# Variants of a nanobody designed against a Coriobacteriia endonuclease

The target is an endonuclease from Coriobacteriia, possibly a single domain of the enzyme.

Target sequence: MEKTYSIGGLAAQAYLRDAGHPQASAAGYECPEGRADIVCVDADSTTLVFVTAKRARKGSELEPSYSQKRLSRIAMCYLVEHPGVESLSCDVLCALIGSGGTVTVSCVKGAYVWKHEE

Starting nanobody, numbered sequentially along the chain: QWQLVESGGGLVQAGGSLRLSCTASGRISRLPLIGWYRQTAGNEREWVAYIDVGSNTAFADSVKGRFTISRDNAKNTVYLQMNSLKPEDTAVYYCAAFKIVRLGPILKLVPDSWGQGTPVTVSS

Predicted structure:
């Protein structure tokens, strides 16, 4: 399947490369509860990444918004399909595209976190 | 050590096409993420398009469907193909190499190294 990247997607991939994620899949993850845009796997830890991109407007900067309940439902679908996962994080990115072509990325790391019960 | 050189600009009638090139001059192994910008007199540079190292692309709304962008790593060159040109596309076109800037929790992709520009005139 041929992927078409928006400017937010290009910024997100640059962000993930800079953050040193060892395995990142731009194919993402999809389930009946929704979709994560990027999946990063590091041994038995998994990060689901959710990306929104917007053009800048006059006024306030946009904070990433998310539903922890929706994130948790998507995460549970993933964990059912991947029983070897010991920890999982849902990270939310918002890419703000300025008039000069600068892309600013805001990130909420660990917007939802799950760890295997010990 | 190296610098970007734009070429391919000129005069063209509305509806015509031009292909711009952005080539690294000097010693460089691989072009980084490249953006194209354009500028009219008295105005700030306007973003037109990006292409990354993996040939993923993005375009400004004003040029979507009319412009395409590609890269040739063997020649360290990025091409901007401009079709269905309009008088409003008249500008000096610049290419720029991008860098990543960290500002605490904020990450920005910003143009860092600029070419000299190549003028494009679209007559009606």
């Amino acid at each position: 399947m041929e992927k078409t990247y928006s400017i937010g997607g290009l910024a997100a991939q640059a962000y993930l490369r800079d953050a040193g994620h060892p395995q990142a899949s731009a194919a993402g993850y999809e389930c009946p509860e929704g979709r994560a845009d990027i999946v990063c796997v590091d041994a038995d830890s998994t990060t689901l990444v959710f990306v929104t991109a917007k053009r800048a407007r006059k006024g306030s900067e946009l904070e990433p918004s998310y539903s922890q309940k929706r994130l948790s439902r998507i995460a549970m679908c993933y964990l059912v399909e991947h029983p070897g996962v010991e920890s999982l994080s849902c990270d939310v990115l918002c890419a703000l595209i300025g008039s000069g072509g600068t892309v600013t990325v805001s990130c909420v790391k660990g917007a939802y976190v799950w760890k295997h019960e010990e | 050590q190296w610098q970007l050189v734009e070429s391919g600009g000129g005069l063209v009638q509305a509806g015509g096409s031009l292909r711009l090139s952005c080539t690294a001059s000097g010693r460089i192994s691989r072009l980084p993420l490249i953006g194209w910008y354009r500028q009219t007199a008295g105005n700030e540079r306007e973003w037109v398009a990006y292409i990354d190292v993996g040939s993923n692309t993005a375009f400004a709304d004003s040029v979507k469907g009319r412009f395409t962008i590609s890269r040739d790593n063997a020649k360290n060159t990025v091409y901007l193909q401009m079709n269905s040109l309009k008088p409003e596309d008249t500008a000096v076109y610049y290419c720029a190499a991008f860098k990543i800037v960290r500002l605490g929790p904020i990450l920005k992709l910003v143009p860092d190294s600029w070419g000299q520009g190549t003028p494009v005139t679209v007559s009606s």

All structures and effects on binding described here come from computational prediction, not from laboratory measurement.

(1) Mutant R102Y shows diminished predicted binding relative to the starting design. In the binder's CDR3, R102 forms a salt bridge with D18 on a target helix. Tyrosine cannot supply the positive charge, and the variant is not placed on the target with confidence. Loss of the charge pair is a plausible cause, and the starting design remains the incumbent.

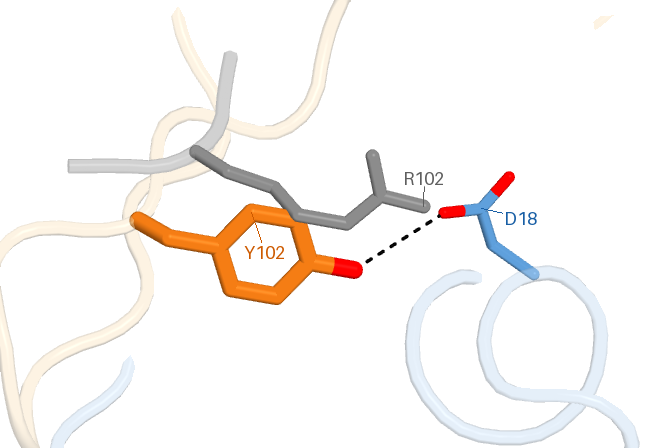
R102Y beside target D18, with the old side chain in gray, the new one in orange and the target residue in blue. Only one of the repeated predictions is pictured each time, with dashes for its possible hydrogen bonds; only those that persist from model to model count as bonds in the text.

(2) Versus the incumbent, K108V is predicted to bind better. In CDR3, K108 rests against target strand residues T102 and T104, whereas valine only grazes these two and V103. The neighboring binder residue L109, however, gains packing against target V103. Valine is β-branched and favors an extended backbone, so it may steady the segment in which binder L107 and L109 pair with the target strand. K108V is carried forward.

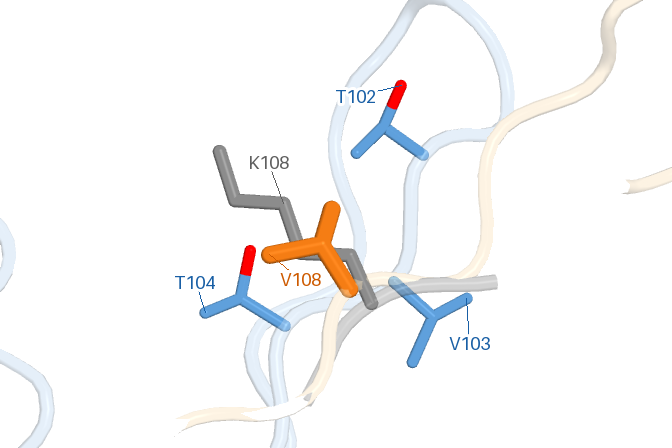
K108V with target T102, V103 and T104.

(3) The I106T/V108K variant's modelled grip on the target is far looser than before. Binder I106 lies against target L62 in the incumbent, and the variant has no reliable binding geometry. Restoring lysine undoes the preceding gain, while threonine may weaken a hydrophobic contact. Since the starting design also carries K108, both mutations plausibly contribute.

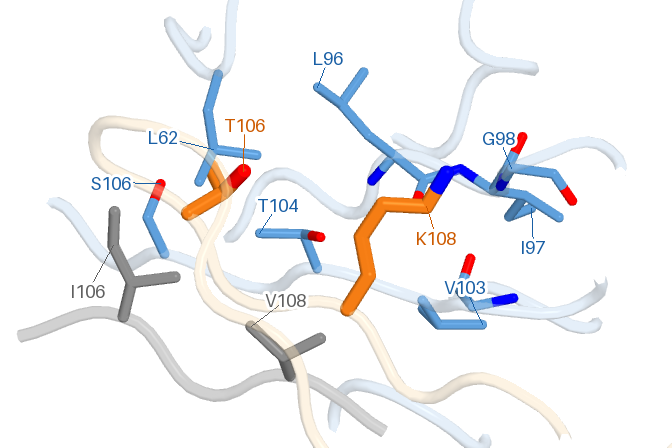
I106T and V108K overlaid on the incumbent's pose, with target residues including L62, T102, V103 and T104.

(4) According to the prediction, P105A with V108T makes the binder far worse at holding the target. Both original residues make only light contact, P105 with target Y15, V105 and S106, and V108 with target T102 to T104. The variant's placement is uncertain. Losing proline may loosen CDR3, and threonine adds polarity to a valine-like shape, but the two effects cannot be separated.

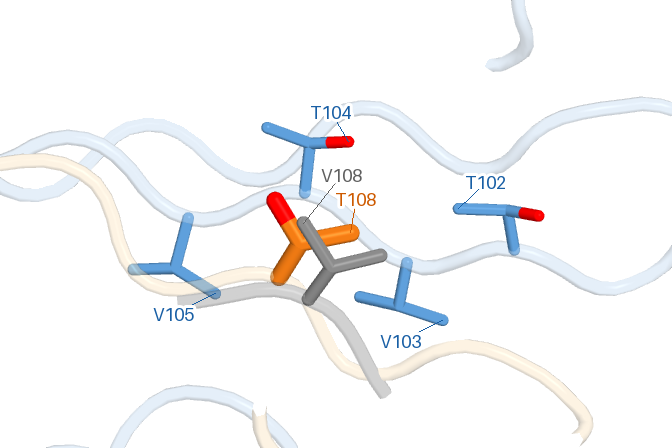
V108T with target T102, V103, T104 and V105.

(5) R102S with I106N is likely a major setback. In the incumbent, R102 packs against target D18 and pairs with its charge, while I106 meets target L62. No dependable complex emerges for the variant. Short, neutral, polar side chains would be expected to replace neither the salt bridge nor the hydrophobic contact, although either loss could dominate.

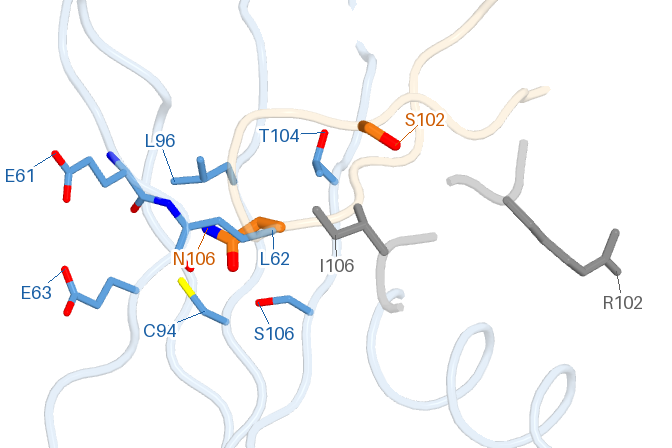
R102S and I106N overlaid on the incumbent's pose, with target residues including E61, L62, E63 and L96.

(6) If Y50R and V110Y were made, binding to the target would probably be severely compromised. Y50 in CDR2 covers the target's helical I7 and L10, and V110 in CDR3 just brushes target T102. The variant's contacts cannot be assigned reliably. A charged arginine seems poorly suited to the hydrophobic patch, but the added bulk at binder position 110 may also matter.

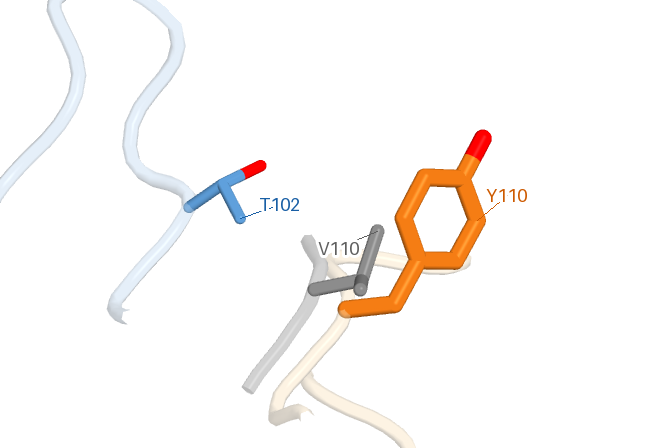
V110Y overlaid on the incumbent's pose, with target T102.

(7) Mutant D52S shows greatly diminished predicted binding. In the incumbent, D52 of CDR2 forms a salt bridge with target R17, and with serine in its place no convincing binding mode appears. Because the mutation stands alone, the loss belongs to this position and suggests that the target arginine needs an acidic partner.

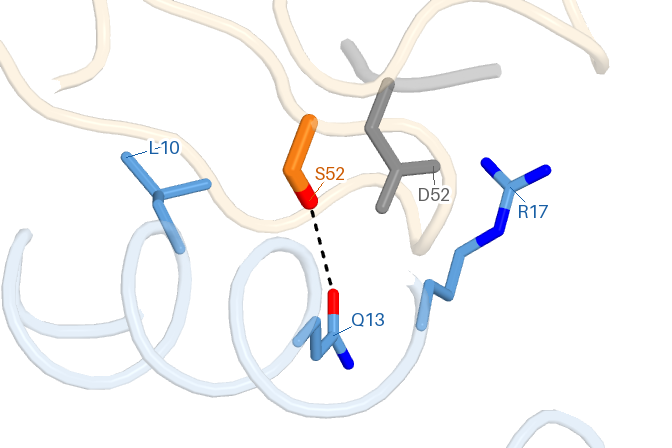
D52S with target L10, Q13 and R17.

(8) Versus the incumbent, T57D is predicted to bind far worse. T57 in CDR2 makes main-chain hydrogen bonds with target K3 and Y5, plus a hydrogen bond to T4. The aspartate variant has no well-defined position on the target. Aspartate is less suited to an extended backbone and would bring negative charge near target E2, and either property could disturb this pairing.

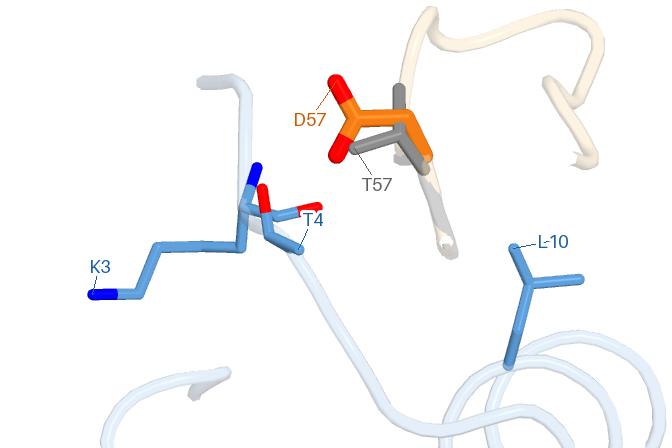
T57D overlaid on the incumbent's pose, with target K3, T4 and L10.

(9) The T57V variant's computed grip on the target is looser than before. Valine keeps the main-chain bonds to target K3 and Y5 and sits against E2 and T4, but the hydrogen bond to T4 disappears. Binder S55, F59 and L109 also lose packing against target E2, T4 and A11, respectively. The milder loss than with aspartate suggests that β-branching preserves the backbone pairing, while threonine's hydroxyl adds a further benefit.

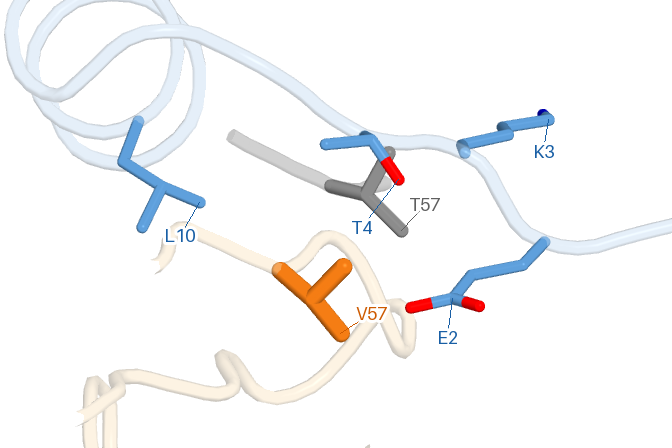
T57V with target E2, K3, T4 and L10.

(10) According to the prediction, V108E makes the binder worse at holding the target. Glutamate contacts target T102 and T104 more fully than valine does, while binder V53 loses its packing against target R17. Since lysine also ranks below valine, the problem is probably a long, flexible, polar side chain rather than the sign of its charge.

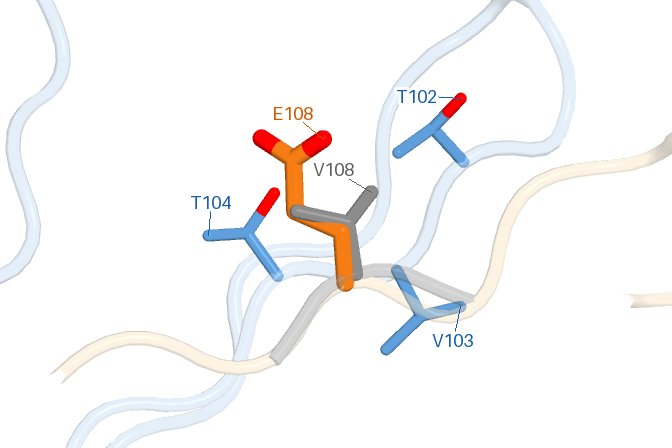
V108E with target T102, V103 and T104.

(11) D52W with T57S is likely a large setback. The original residues provide the salt bridge to target R17 and the hydrogen bonds to target K3, T4 and Y5, and the variant cannot be positioned with confidence. Tryptophan removes the charge and adds bulk, while serine keeps a hydroxyl but lacks branching. Given the D52S result, losing the acid could suffice, and the effect of T57S alone is unknown.

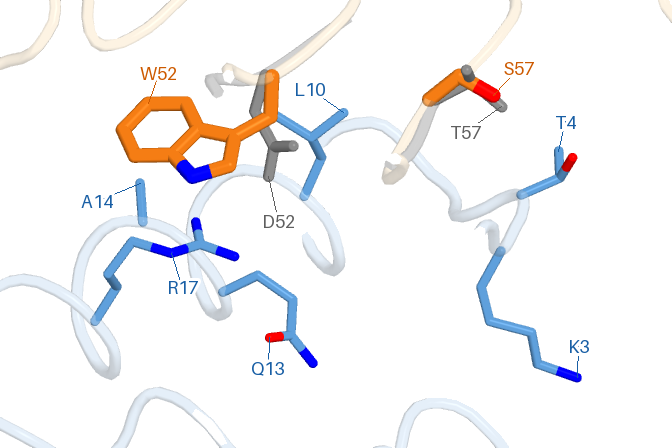
D52W and T57S overlaid on the incumbent's pose, with target residues including K3, T4, L10 and R17.

(12) If F98H and R102H were made, binding to the target would probably be improved. H98, like F98, only skims target G101. H102 replaces the salt bridge to target D18 with a hydrogen bond, and binder T57 gains a hydrogen bond to the backbone of target K3. Arginine is therefore dispensable here, and a compact donor may fit D18 where the larger tyrosine does not. Neither mutation can be credited alone, and both join K108V in the incumbent.

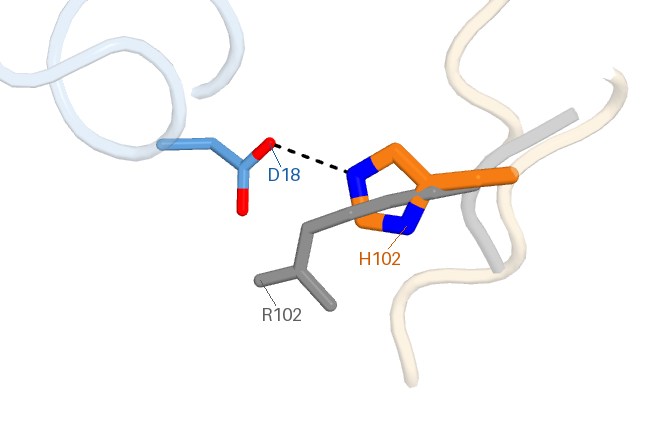
R102H with target D18.

(13) Mutant V108Q shows sharply diminished predicted binding. Where valine makes only glancing contact, glutamine packs against target T102 and T104 and hydrogen-bonds to T104. Binder Y37 also gains a hydrogen bond to the backbone of target G101, and binder Y50 gains contact with target V103. These added contacts do not explain the loss.

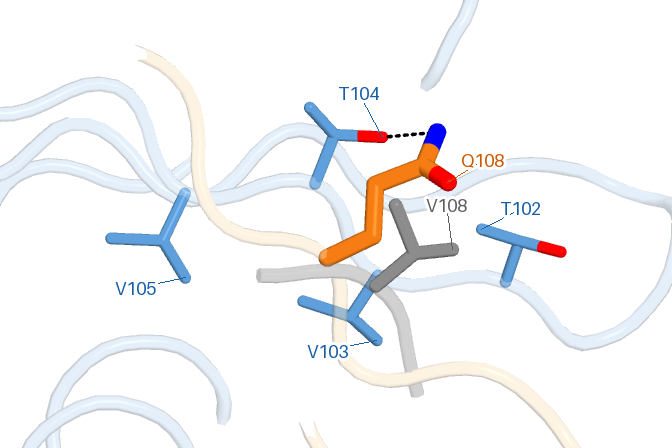
V108Q with target T102, V103, T104 and V105.

(14) Versus the incumbent, P111I is predicted to bind better. Proline and isoleucine both lie against target G101 from this CDR3 position. Binder H98 gains a hydrogen bond to the G101 backbone, while binder Y37 and F59 lose packing against target G101 and T4, respectively. Releasing proline's backbone constraint may let the loop settle so that H98 reaches its partner. P111I is carried forward.

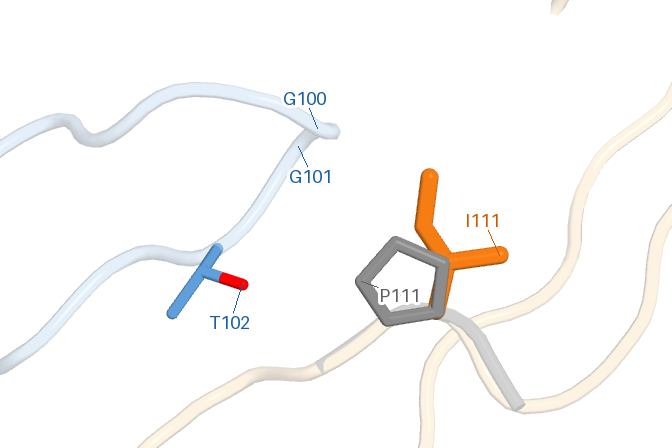
P111I with target G100, G101 and T102.

(15) The V53R variant's modelled grip on the target is much looser than before. V53 in CDR2 leans on target R17, and the variant yields no trustworthy arrangement of the two chains. A second arginine here may repel R17 or compete with it for the adjacent binder D52.

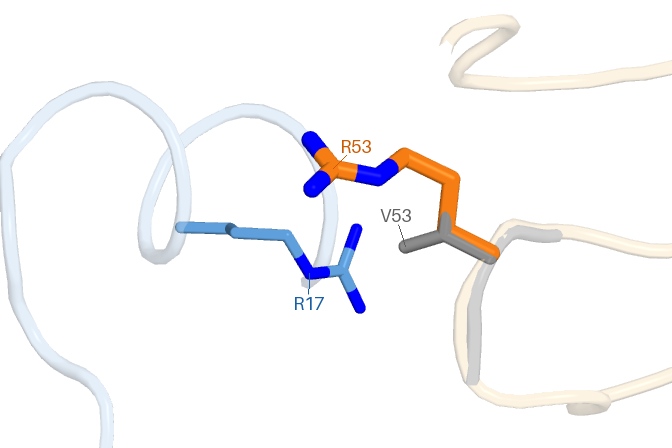
V53R overlaid on the incumbent's pose, with target R17.

(16) According to the prediction, V108L makes the binder worse at holding the target. Leucine trades valine's light contact with target T102, V103 and T104 for packing against T104, and binder Y37 regains contact with target G101. Hydrophobicity alone thus appears insufficient. Leucine is larger and lacks β-branching, so it may support the extended backbone less well.

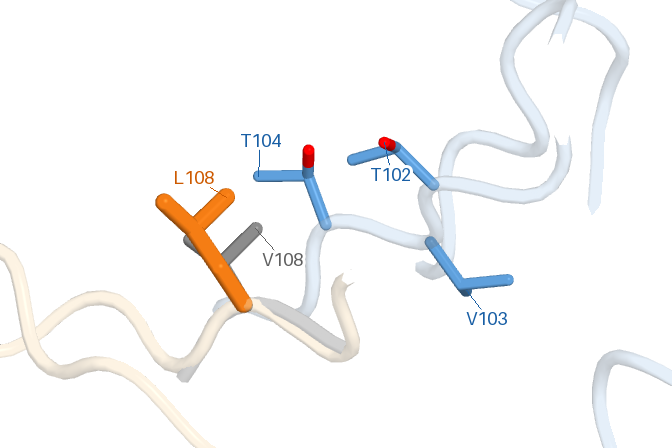
V108L with target T102, V103 and T104.

The best design overall is variant 14, which carries F98H, R102H, K108V and P111I. It is predicted to bind far better than the starting nanobody, and its interface is modelled with confidence.

Final sequence: QWQLVESGGGLVQAGGSLRLSCTASGRISRLPLIGWYRQTAGNEREWVAYIDVGSNTAFADSVKGRFTISRDNAKNTVYLQMNSLKPEDTAVYYCAAHKIVHLGPILVLVIDSWGQGTPVTVSS

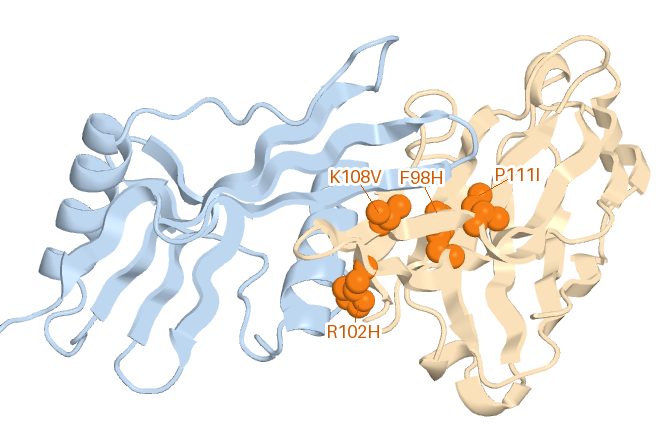
The final complex, with the target in pale blue, the binder in pale orange and the side chains that differ from the start as orange spheres.

The predictions favor a binder that pairs its backbone with two target segments and covers the adjoining helical surface. Binder T57 pairs with target K3 and Y5, and binder L107 and L109 pair with target V105 and V103. These leucines also pack against target A11, A14, Y15 and D18, while binder L33, W47, Y50 and A58 cover the I7/L10 patch with nonpolar and aromatic side chains. Support for these packing residues comes mainly from the modelled structure, since none is varied alone.

Among the polar contacts, the predictions favor aspartate at binder position 52 facing target R17, with an uncharged valine beside it at 53, and threonine at 57 for both branching and a hydroxyl. Target D18 is matched by histidine or arginine at 102, and target G101 by histidine at 98 together with isoleucine at 111. Position 108 does best with the small, nonpolar, β-branched valine, even though longer side chains touch the target more.

The changes to avoid are loss of the acid at 52, arginine at 53, aspartate or valine at 57, tyrosine at 102, and lysine, glutamate, glutamine or leucine at 108. Binder Y50, P105, I106 and V110 are also best retained, although the predicted penalties for replacing them come only from double mutants.